# Tuning an antibody against an archaeal zinc ribbon protein

The target was an archaeal protein containing a zinc ribbon domain like that of RPB9, a subunit of DNA-directed RNA polymerase II.

Target sequence: MVTADLRYCPECGGVMVYDRNSKLYTCSSCGISMNMQQIIEYQEKLRSEKERVEREKRKKEEYLEWWLSSKK

The site spanned two cysteine-bearing loops, around Y8 to V15 and S28 to C30, the short strands following them, and a helical stretch from Y42 to V53. The binder was an antibody Fv, the paired variable domains of a heavy and a light chain.

Starting sequences: VH: DVQLVESGGGLVQPGGSRKLSCAASGFALSLYNMHWVRQAPEKGLEWVAYITRTGSITYYADTVKGRFTISRDNPKNTLFLQMTSLRSEDTAMYYCARDGGDYYGPHTGLDVWGAGTTVTVSS VL: DIQLTQSPASLAVSLGQRVTISCRASESVTELGVNYLQWYQQKPGQPPKLLIYAGSNLHSGVPARFSGSGSGTDFSLNIHPVEEDDIAMYFCQQFFGGSSTFGGGTKLEIK

Modelled complex:
């Protein structure tokens, strides 16, 4: 279980370090800096992409099952 | 089945160029960071480059900086390594590898590797 | 660049014994309790396989006889009991601060 207070970089998965003065999170791995709104927007884009990919995978699996059963 | 397949290796003269490809199947490349790692004959592993899932950030080992370019074509599920100004010390097996980290979680290491493609730089 | 020094470079042990492989980093690879240190197994003629990520987390499908420990600059891979299938090279890897390096490797043999 990862630490509940930690925030991970949506671009690379590294731990983000917050600077109170700049109000930016900076990734300790890839160095990208984002404010909280940018992180949230990025995460929403990735969630949407993951959902799209899962739908396409399911469609292909359903088509293959249909094809194999109909060829018998 | 999750798989990475490298291609484009071969014999090349010093100073030459070569572009390696890595075809991903069984998963969407767009969700993952990707790496190139090389291994010279009977030597250890040497990290070469990495590219973030969108391609917005890249990093290179000092030994290849300025000569190699990592890139990705997410719609085609393909990763590339463009190599130029090749030297004899670039002779190695080149692997592409997937970083298993999820966009909500931490790095999980290089969880999927290809079988590699060999680049031999010799006169 | 963070350098990783593995020790020993090679060793031979009897089946059933315990093996400990050390990886020492030139700088800390720990940030906010997260360890940026992985372990890989590589058998001859094959690509590496992930064993341990983030210092101590067992990758899916890896036998429980593998374990990882450590933080900061000092990390260890432990194998107990050693089986014949464990004959391989072992590498640590760090991914902290935008670049990555591997340790020099440790060759494990069964006598």
């Amino acid at each position: 279980m990862v630490t509940a207070d930690l925030r991970y970089c949506p671009e690379c998965g590294g731990v983000m370090v917050y600077d109170r003065n700049s109000k930016l999170y900076t990734c300790s791995s890839c160095g990208i800096s984002m404010n909280m709104q940018q992180i949230i927007e990025y995460q929403e884009k990735l969630r949407s992409e993951k959902e799209r990919v899962e739908r396409e995978k399911r469609k292909k699996e359903e088509y293959l099952e249909w094809w194999l059963s109909s060829k018998k | 089945d999750v798989q990475l397949v490298e291609s484009g290796g071969g014999l090349v003269q010093p100073g030459g160029s070569r572009k390696l490809s890595c075809a991903a199947s069984g998963f969407a490349l767009s969700l993952y960071n990707m790496h190139w790692v090389r291994q010279a004959p009977e030597k250890g592993l040497e990290w070469v480059a990495y590219i973030t899932r969108t391609g917005s950030i890249t990093y290179y080992a000092d030994t290849v900086k300025g000569r190699f370019t990592i890139s990705r074509d997410n719609p085609k599920n393909t990763l590339f390594l463009q190599m130029t100004s090749l030297r004899s010390e670039d002779t190695a097996m080149y692997y592409c590898a997937r970083d298993g980290g999820d966009y909500y979680g931490p790095h999980t290491g290089l969880d999927v590797w290809g079988a590699g493609t060999t680049v031999t730089v010799s006169s | 660049d963070i350098q990783l020094t593995q020790s020993p470079a090679s060793l031979a042990v009897s089946l059933g014994q315990r093996v400990t492989i050390s990886c020492r980093a030139s700088e800390s690879v720990t940030e906010l309790g997260v360890n940026y240190l992985q372990w890989y197994q590589q058998k001859p003629g094959q690509p590496p396989k992930l064993l341990i990520y983030a210092g101590s987390n067992l990758h899916s499908g890896v036998p429980a006889r593998f374990s990882g420990s450590g933080s900061g600059t000092d990390f260890s891979l432990n194998i107990h009991p050693v089986e014949e299938d464990d004959i391989a090279m072992y590498f640590c890897q760090q991914f902290f601060g935008g670049s990555s390096t591997f340790g020099g490797g440790t060759k494990l043999e069964i006598k």

Numbering runs sequentially along each chain and follows no antibody convention. A script chose the replacements, applying each set to the best design so far, called the reference. All structures and binding effects here are model predictions, and experiments might show something different.

## Heavy-chain R53S/S56P with light-chain L32K

Combining heavy-chain R53S/S56P with light-chain L32K was predicted to be harmful. Neither this design nor the starting antibody could be placed reliably on the target, so contacts offered no explanation. The starting design remained the reference.

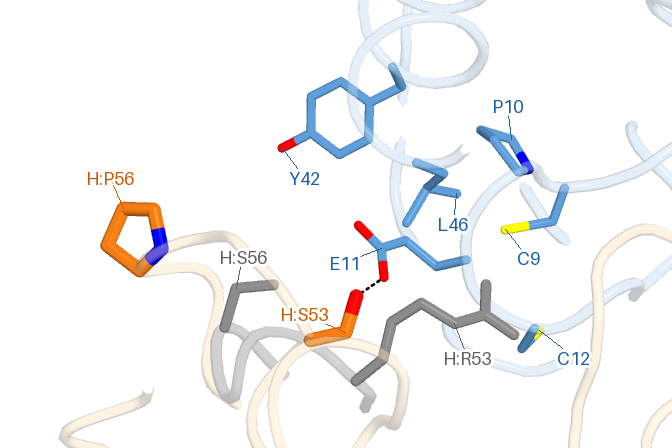
Heavy-chain R53S/S56P is shown near target E11, C12, Y42 and L46, with old side chains in gray, new ones in orange and target residues in blue. Each close-up shows one of several predicted models, with close polar atoms joined by dashes; a bond that most other predictions lack is treated as absent in the text.

## Heavy-chain T54L/G105R with light-chain Y36F

Heavy-chain T54L/G105R plus light-chain Y36F also came out as harmful in the prediction. The antibody still had no well-defined position on the target, leaving the cause unclear, and the replacements were dropped.

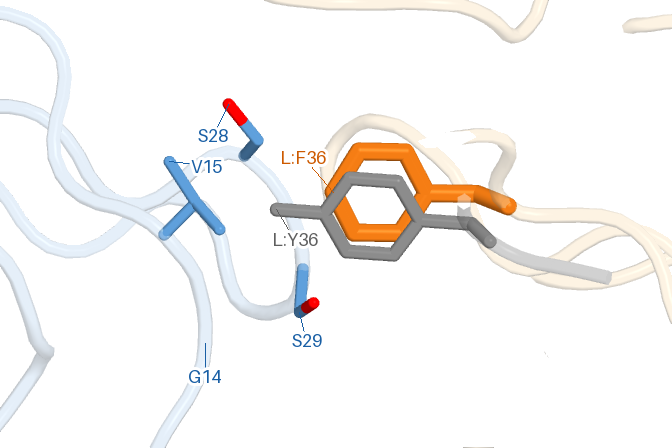
Light-chain Y36F is shown with target G14, V15, S28 and S29.

## Heavy-chain D102N/G105F with light-chain F96Y

Together, heavy-chain D102N/G105F and light-chain F96Y were predicted to be helpful, and this design became the reference.

A credible complex now emerged, although the new residues did little in it directly. Heavy-chain N102 grazed target G13, light-chain Y96 grazed target S28, and heavy-chain F105 had no consistent partner. The replacements may have favored a more suitable shape in the third binding loop of each chain, but this design could not separate their contributions.

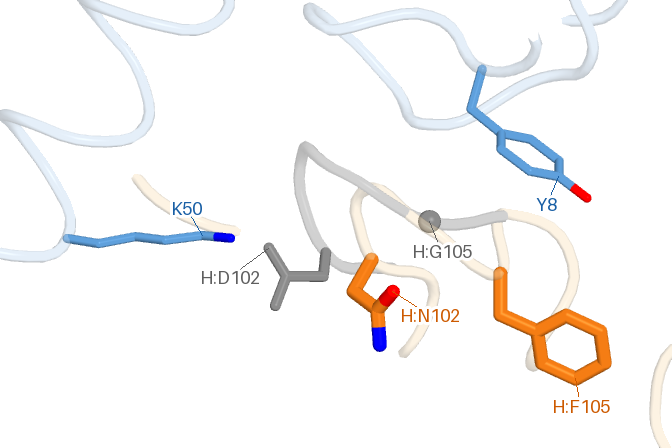
Heavy-chain D102N/G105F appears with target Y8 and K50.

## Heavy-chain T54D/T58I with light-chain N35S

The prediction for heavy-chain T54D/T58I with light-chain N35S was strongly harmful, so the reference stood.

In the reference, heavy-chain T54 lay against target E11 and hydrogen-bonded to it through both backbone and side chain. The other two positions had no regular target contact. An aspartate beside that glutamate might have been repelled, but the new design could not be placed reliably enough to tell.

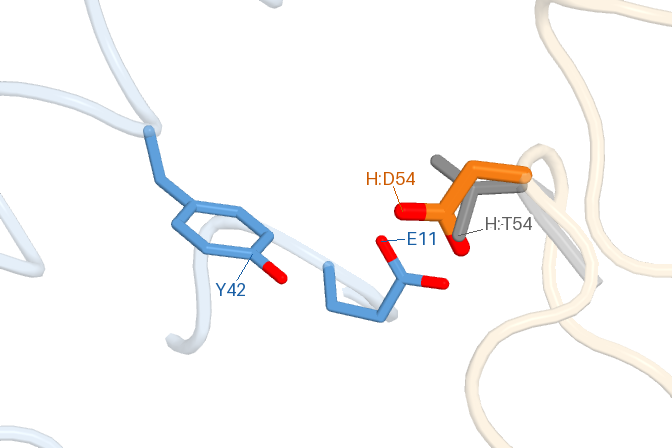
Heavy-chain T54D, overlaid on the earlier design's pose, is drawn with target E11 and Y42.

## Heavy-chain N33M/I57Y with light-chain L32R

Heavy-chain N33M/I57Y and light-chain L32R were predicted to be helpful as a set, and all three were carried forward.

Heavy-chain M33 gave up the asparagine's hydrogen bond to the target C12 backbone and rested against E11 and C12. Heavy-chain Y57 covered target I32 and M34, where isoleucine had met C30 and I32. Light-chain R32 kept the contact with target V15 and added a hydrogen bond to the M16 backbone, as suits a long side chain with a polar tip.

Their neighbors adjusted too. Heavy-chain Y50 gained a hydrogen bond to the target C30 backbone, heavy-chain T52 settled against target I32, and heavy-chain T52 and T54 both lost their hydrogen bonds to target E11. Better coverage of the nonpolar strand residues may have helped offset those losses.

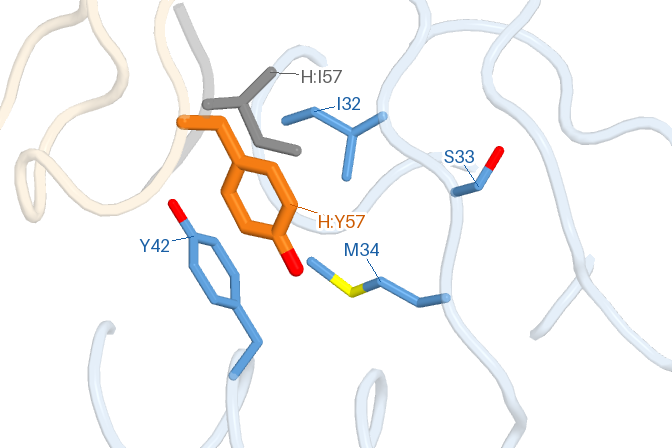
Heavy-chain I57Y is shown by target I32, S33, M34 and Y42, with the old binder overlaid on the new pose.

## Heavy-chain Y57A

On its own, heavy-chain Y57A was predicted to be harmful and was not kept. Alanine lost the tyrosine's contacts with target I32 and M34, suggesting that this hydrophobic patch needed a large partner. Elsewhere, heavy-chain T52 left target I32, heavy-chain Y103 left target Y8, and heavy-chain Y59 lost its hydrogen bond to the target G31 backbone.

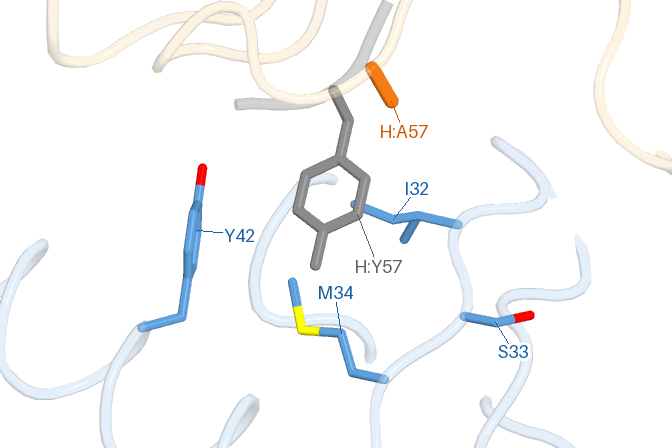
Heavy-chain Y57A appears with target I32, S33, M34 and Y42.

## Heavy-chain Y59S with light-chain F95G/G98E

Heavy-chain Y59S with light-chain F95G/G98E was computed to be very harmful, and the set was discarded.

All three original residues had held the target's second cysteine loop or its edge. Heavy-chain Y59 hydrogen-bonded to the target G31 backbone, light-chain F95 lay against target S29 and C30, and the backbones of light-chain F95 and G98 hydrogen-bonded to target S29. The new design had no dependable binding position. Removing the aromatic rings or crowding a glycine site with glutamate could each have been responsible.

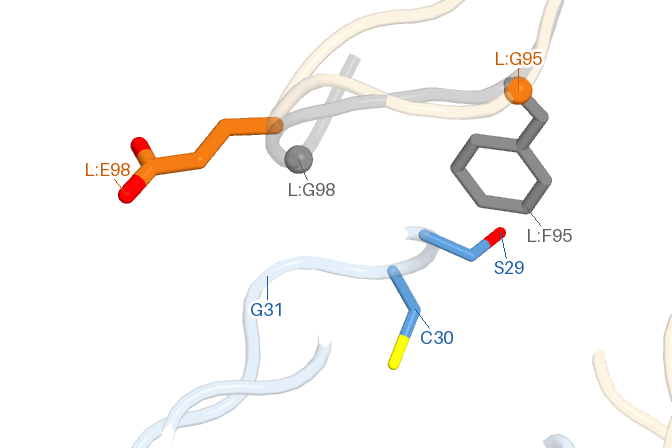
Light-chain F95G/G98E, overlaid on the earlier design's pose, is drawn with target S29, C30 and G31.

## Heavy-chain T54D

Tried alone, heavy-chain T54D was predicted to be helpful and joined the reference.

By now the threonine lay against target Y42 and K45 on the helix. Aspartate kept those contacts while adding a hydrogen bond to Y42 and a salt bridge to K45, the likely source of the gain. When the same replacement appeared in a strongly harmful set, the position had faced the acidic target E11. Either the changed surroundings or the absence of the companion replacements could explain the difference.

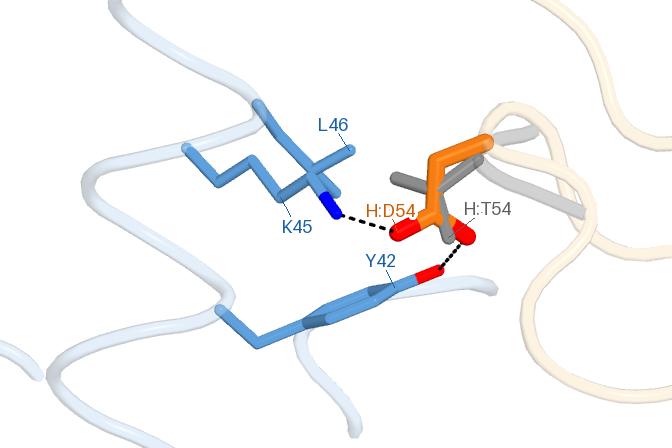
Heavy-chain T54D is shown with target Y42, K45 and L46.

## Heavy-chain Y57N/N102D/F105G

Heavy-chain Y57N/N102D/F105G had a harmful predicted effect, leaving the reference unchanged. Heavy-chain D102 formed a salt bridge with target K50, and heavy-chain H107 gained a hydrogen bond to the target C12 backbone. However, the small, polar heavy-chain N57 no longer covered target I32 and M34, heavy-chain P106 left target G13, and light-chain E31 left target V15. The new polar bonds apparently did not make up for this.

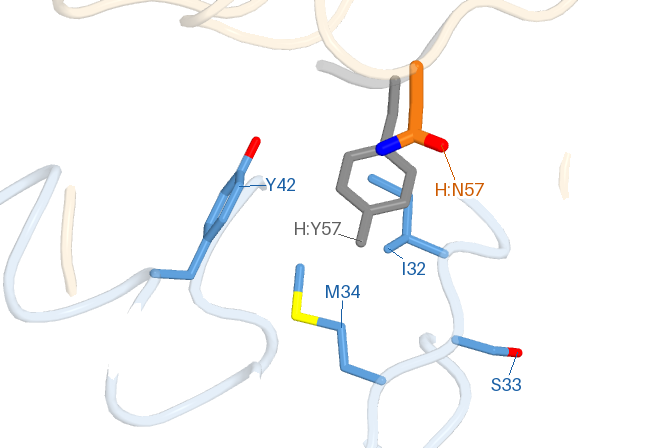
Heavy-chain Y57N is drawn with target I32, S33, M34 and Y42.

## Heavy-chain Y57I

Restoring the original residue through heavy-chain Y57I was predicted to be harmful, so tyrosine stayed. Isoleucine reached target I32 but missed M34, and heavy-chain D54 lost its hold on target Y42. Being hydrophobic seemed insufficient here: alanine, asparagine and isoleucine all lacked the reach of the tyrosine ring.

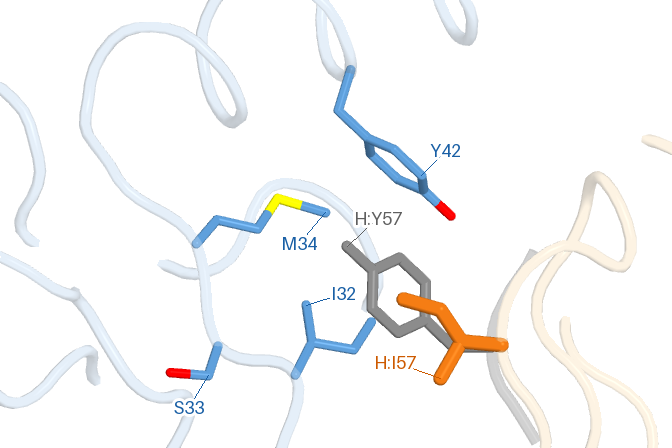
Heavy-chain Y57I is shown near target I32, S33, M34 and Y42.

## Heavy-chain N102D/Y104D/F105G

The heavy-chain combination N102D/Y104D/F105G was predicted to be harmful and was set aside. Heavy-chain D102 again paired with target K50, while heavy-chain G105 skimmed target G13 and position 104 remained without a partner. Meanwhile heavy-chain D54 parted from target Y42, and heavy-chain Y57 from target M34. A salt bridge gained in one loop may have come at the expense of the fit in another.

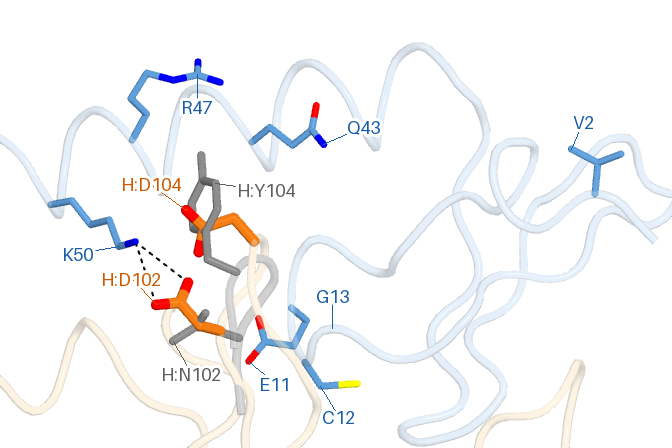
Heavy-chain N102D/Y104D appears with target residues including E11, G13, R47 and K50.

## Heavy-chain H107M

Heavy-chain H107M was predicted to be harmless, but it brought no gain and was not adopted. Histidine had rested on target G14, whereas methionine only brushed C12, and the hydrogen bond between heavy-chain D54 and target Y42 disappeared. Neither lost interaction seemed essential in this setting.

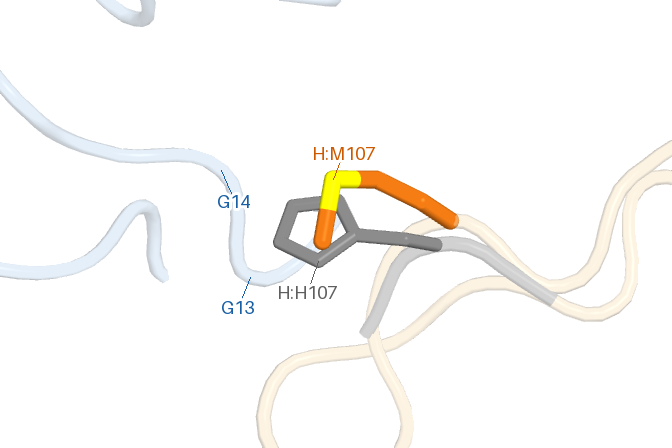
Heavy-chain H107M is shown with target G13 and G14.

## Heavy-chain T58I

The predicted effect of heavy-chain T58I was neutral, and the reference kept threonine. Neither side chain engaged the target consistently, even though the tyrosines on either side did, which probably explained the tolerance.

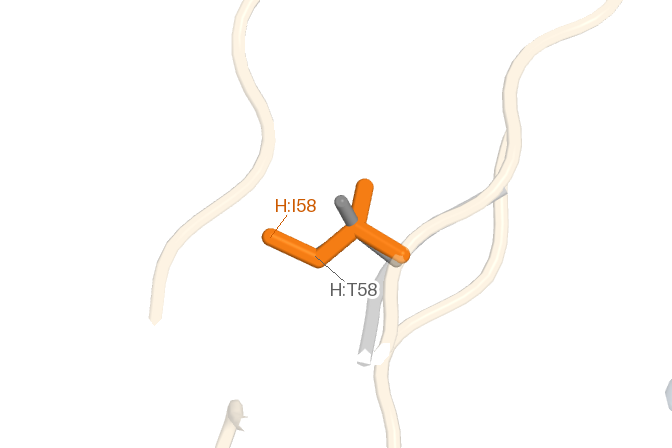
Heavy-chain T58I is shown with no target residue near enough to draw.

## Heavy-chain Y57A/N102D/Y103D

Heavy-chain Y57A/N102D/Y103D was predicted to be severely harmful and was rejected. It removed the ring covering target I32 and M34 as well as heavy-chain Y103's ring against target Y8, and it put negative charges into a loop near target E11. No reliable complex remained, so the damage could not be apportioned.

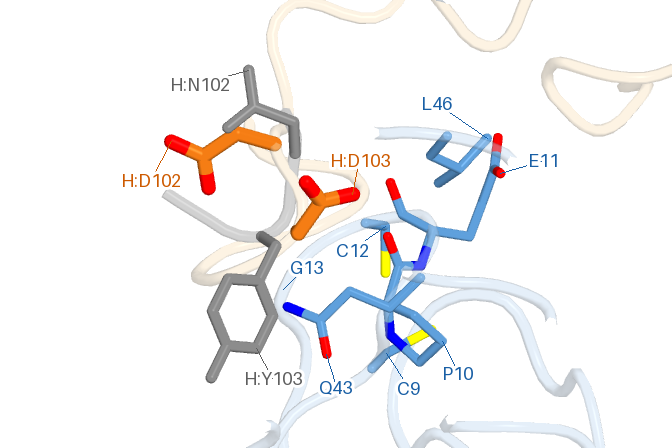
Heavy-chain N102D/Y103D, overlaid on the earlier design's pose, is drawn with target C9 to G13, Q43 and L46.

## Heavy-chain L31T/Y104L with light-chain V34A

A large harmful effect was predicted for heavy-chain L31T/Y104L with light-chain V34A, and none was retained.

Heavy-chain L31 had nestled against E49, K50 and V53 of the target helix, while threonine only skimmed E49 and V53. Light-chain A34 similarly kept little of valine's contact with target V15. Heavy-chain position 104 had no lasting contact either way, but interactions with target Y8, M34 and Y42 were lost elsewhere. Shortening nonpolar side chains at separate parts of the site plausibly loosened the whole fit.

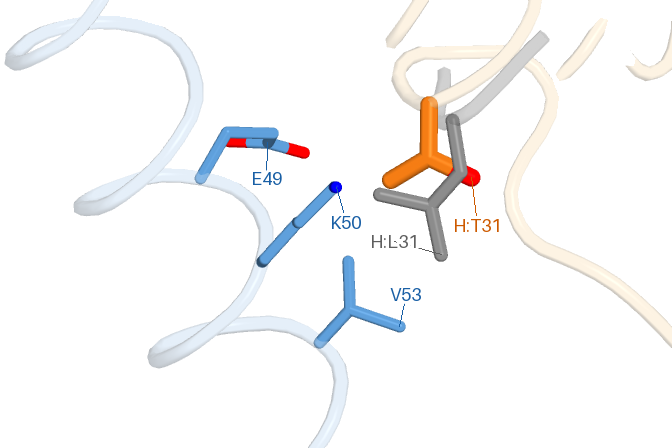
Heavy-chain L31T appears with target E49, K50 and V53.

## Light-chain N35S

Light-chain N35S was predicted to be harmless, with no advantage over the reference, which stayed. Neither residue had a regular target partner. Each member of the earlier set of heavy-chain T54D/T58I and light-chain N35S had now been neutral or helpful alone, though on later references, a reminder that a replacement's effect can depend on its background.

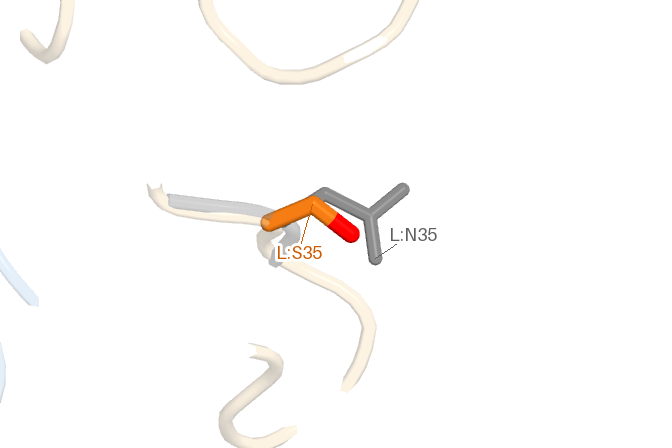
Light-chain N35S is shown with no target residue within drawing range.

## Heavy-chain N102D

By itself, heavy-chain N102D was predicted to be very harmful, so asparagine was retained.

Asparagine had made only glancing contact with target E11, C12 and G13. Aspartate found no stable partner, and heavy-chain D54 and Y57 lost target Y42 and M34, respectively. Since the two side chains are similar in size, repulsion from target E11 was a plausible cause. That would fit every design that restored this aspartate faring worse, with the smaller penalties arising where heavy-chain F105G was also present and the charge paired with target K50.

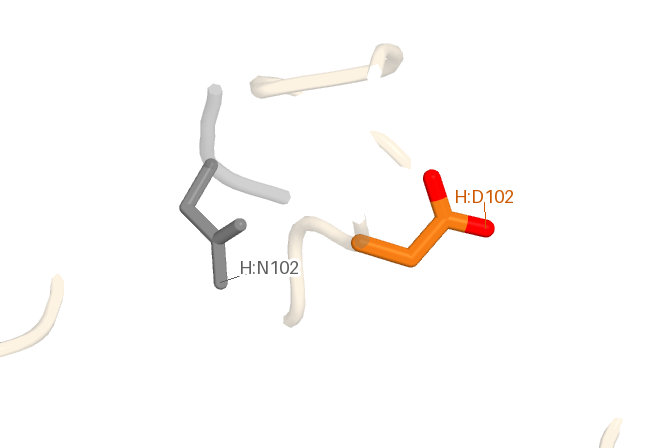
Heavy-chain N102D is shown with the old binder overlaid on the new pose and no target residue close enough to draw.

## Light-chain E31V

Light-chain E31V came out as harmless in the prediction but did not displace the reference. Valine kept the contacts with target V15 and S28 and lost V17, while heavy-chain Y59 gained a hydrogen bond to the target I32 backbone. The glutamate's charge appeared dispensable.

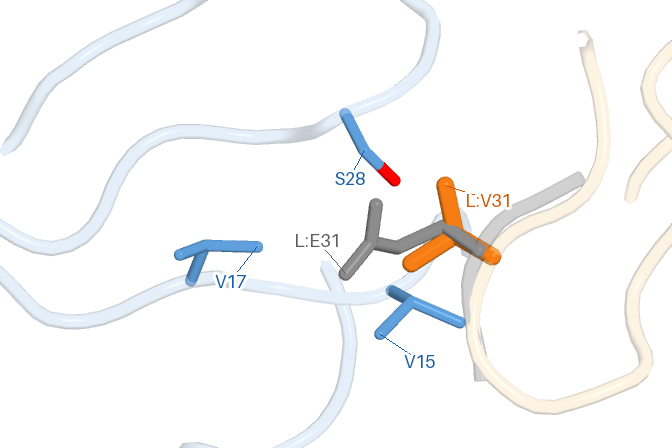
Light-chain E31V is drawn with target V15, V17 and S28.

## The final design

The best design carried heavy-chain N33M/T54D/I57Y/D102N/G105F and light-chain L32R/F96Y. It was predicted to be far better than the start, with moderate confidence in the modelled interface.

Final sequences: VH: DVQLVESGGGLVQPGGSRKLSCAASGFALSLYMMHWVRQAPEKGLEWVAYITRDGSYTYYADTVKGRFTISRDNPKNTLFLQMTSLRSEDTAMYYCARDGGNYYFPHTGLDVWGAGTTVTVSS VL: DIQLTQSPASLAVSLGQRVTISCRASESVTERGVNYLQWYQQKPGQPPKLLIYAGSNLHSGVPARFSGSGSGTDFSLNIHPVEEDDIAMYFCQQFYGGSSTFGGGTKLEIK

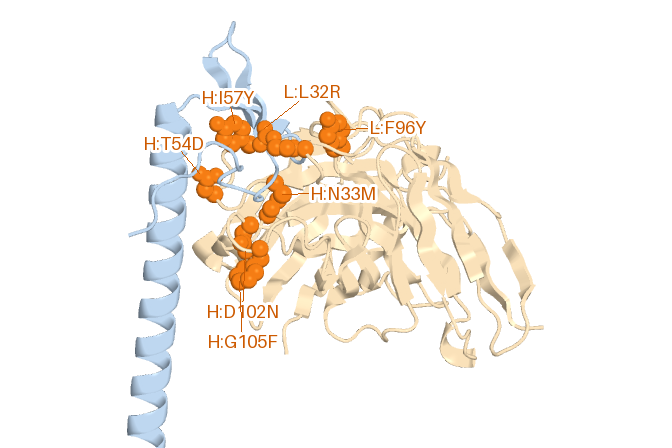
The whole final complex is shown with the target in pale blue, the binder in pale orange and side chains that differ from the start as orange spheres.

## What this target wants from a binder

Along the target's strands and helix, the predictions favored a large aromatic residue at heavy-chain 57 to span target I32 and M34, and aspartate at heavy-chain 54 once it faced target Y42 and K45. Beside the first cysteine loop, they favored neutral asparagine at heavy-chain 102. Single replacements supported all three preferences.

Grouped replacements gave less direct support for leucine at heavy-chain 31 against the helix, valine at light-chain 34 against target V15, and tyrosine at heavy-chain 103 against target Y8. The same held for aromatic heavy-chain Y59 and light-chain F95, and for compact light-chain G98, around target S29 to G31. In the final model, heavy-chain R53 also supplied a positive partner for target E11.

The predictions argued against shrinking these nonpolar and aromatic side chains, and against aspartate at heavy-chain 102 even where it gained a salt bridge. They left room for variation at heavy-chain 58 and 107 and light-chain 31 and 35.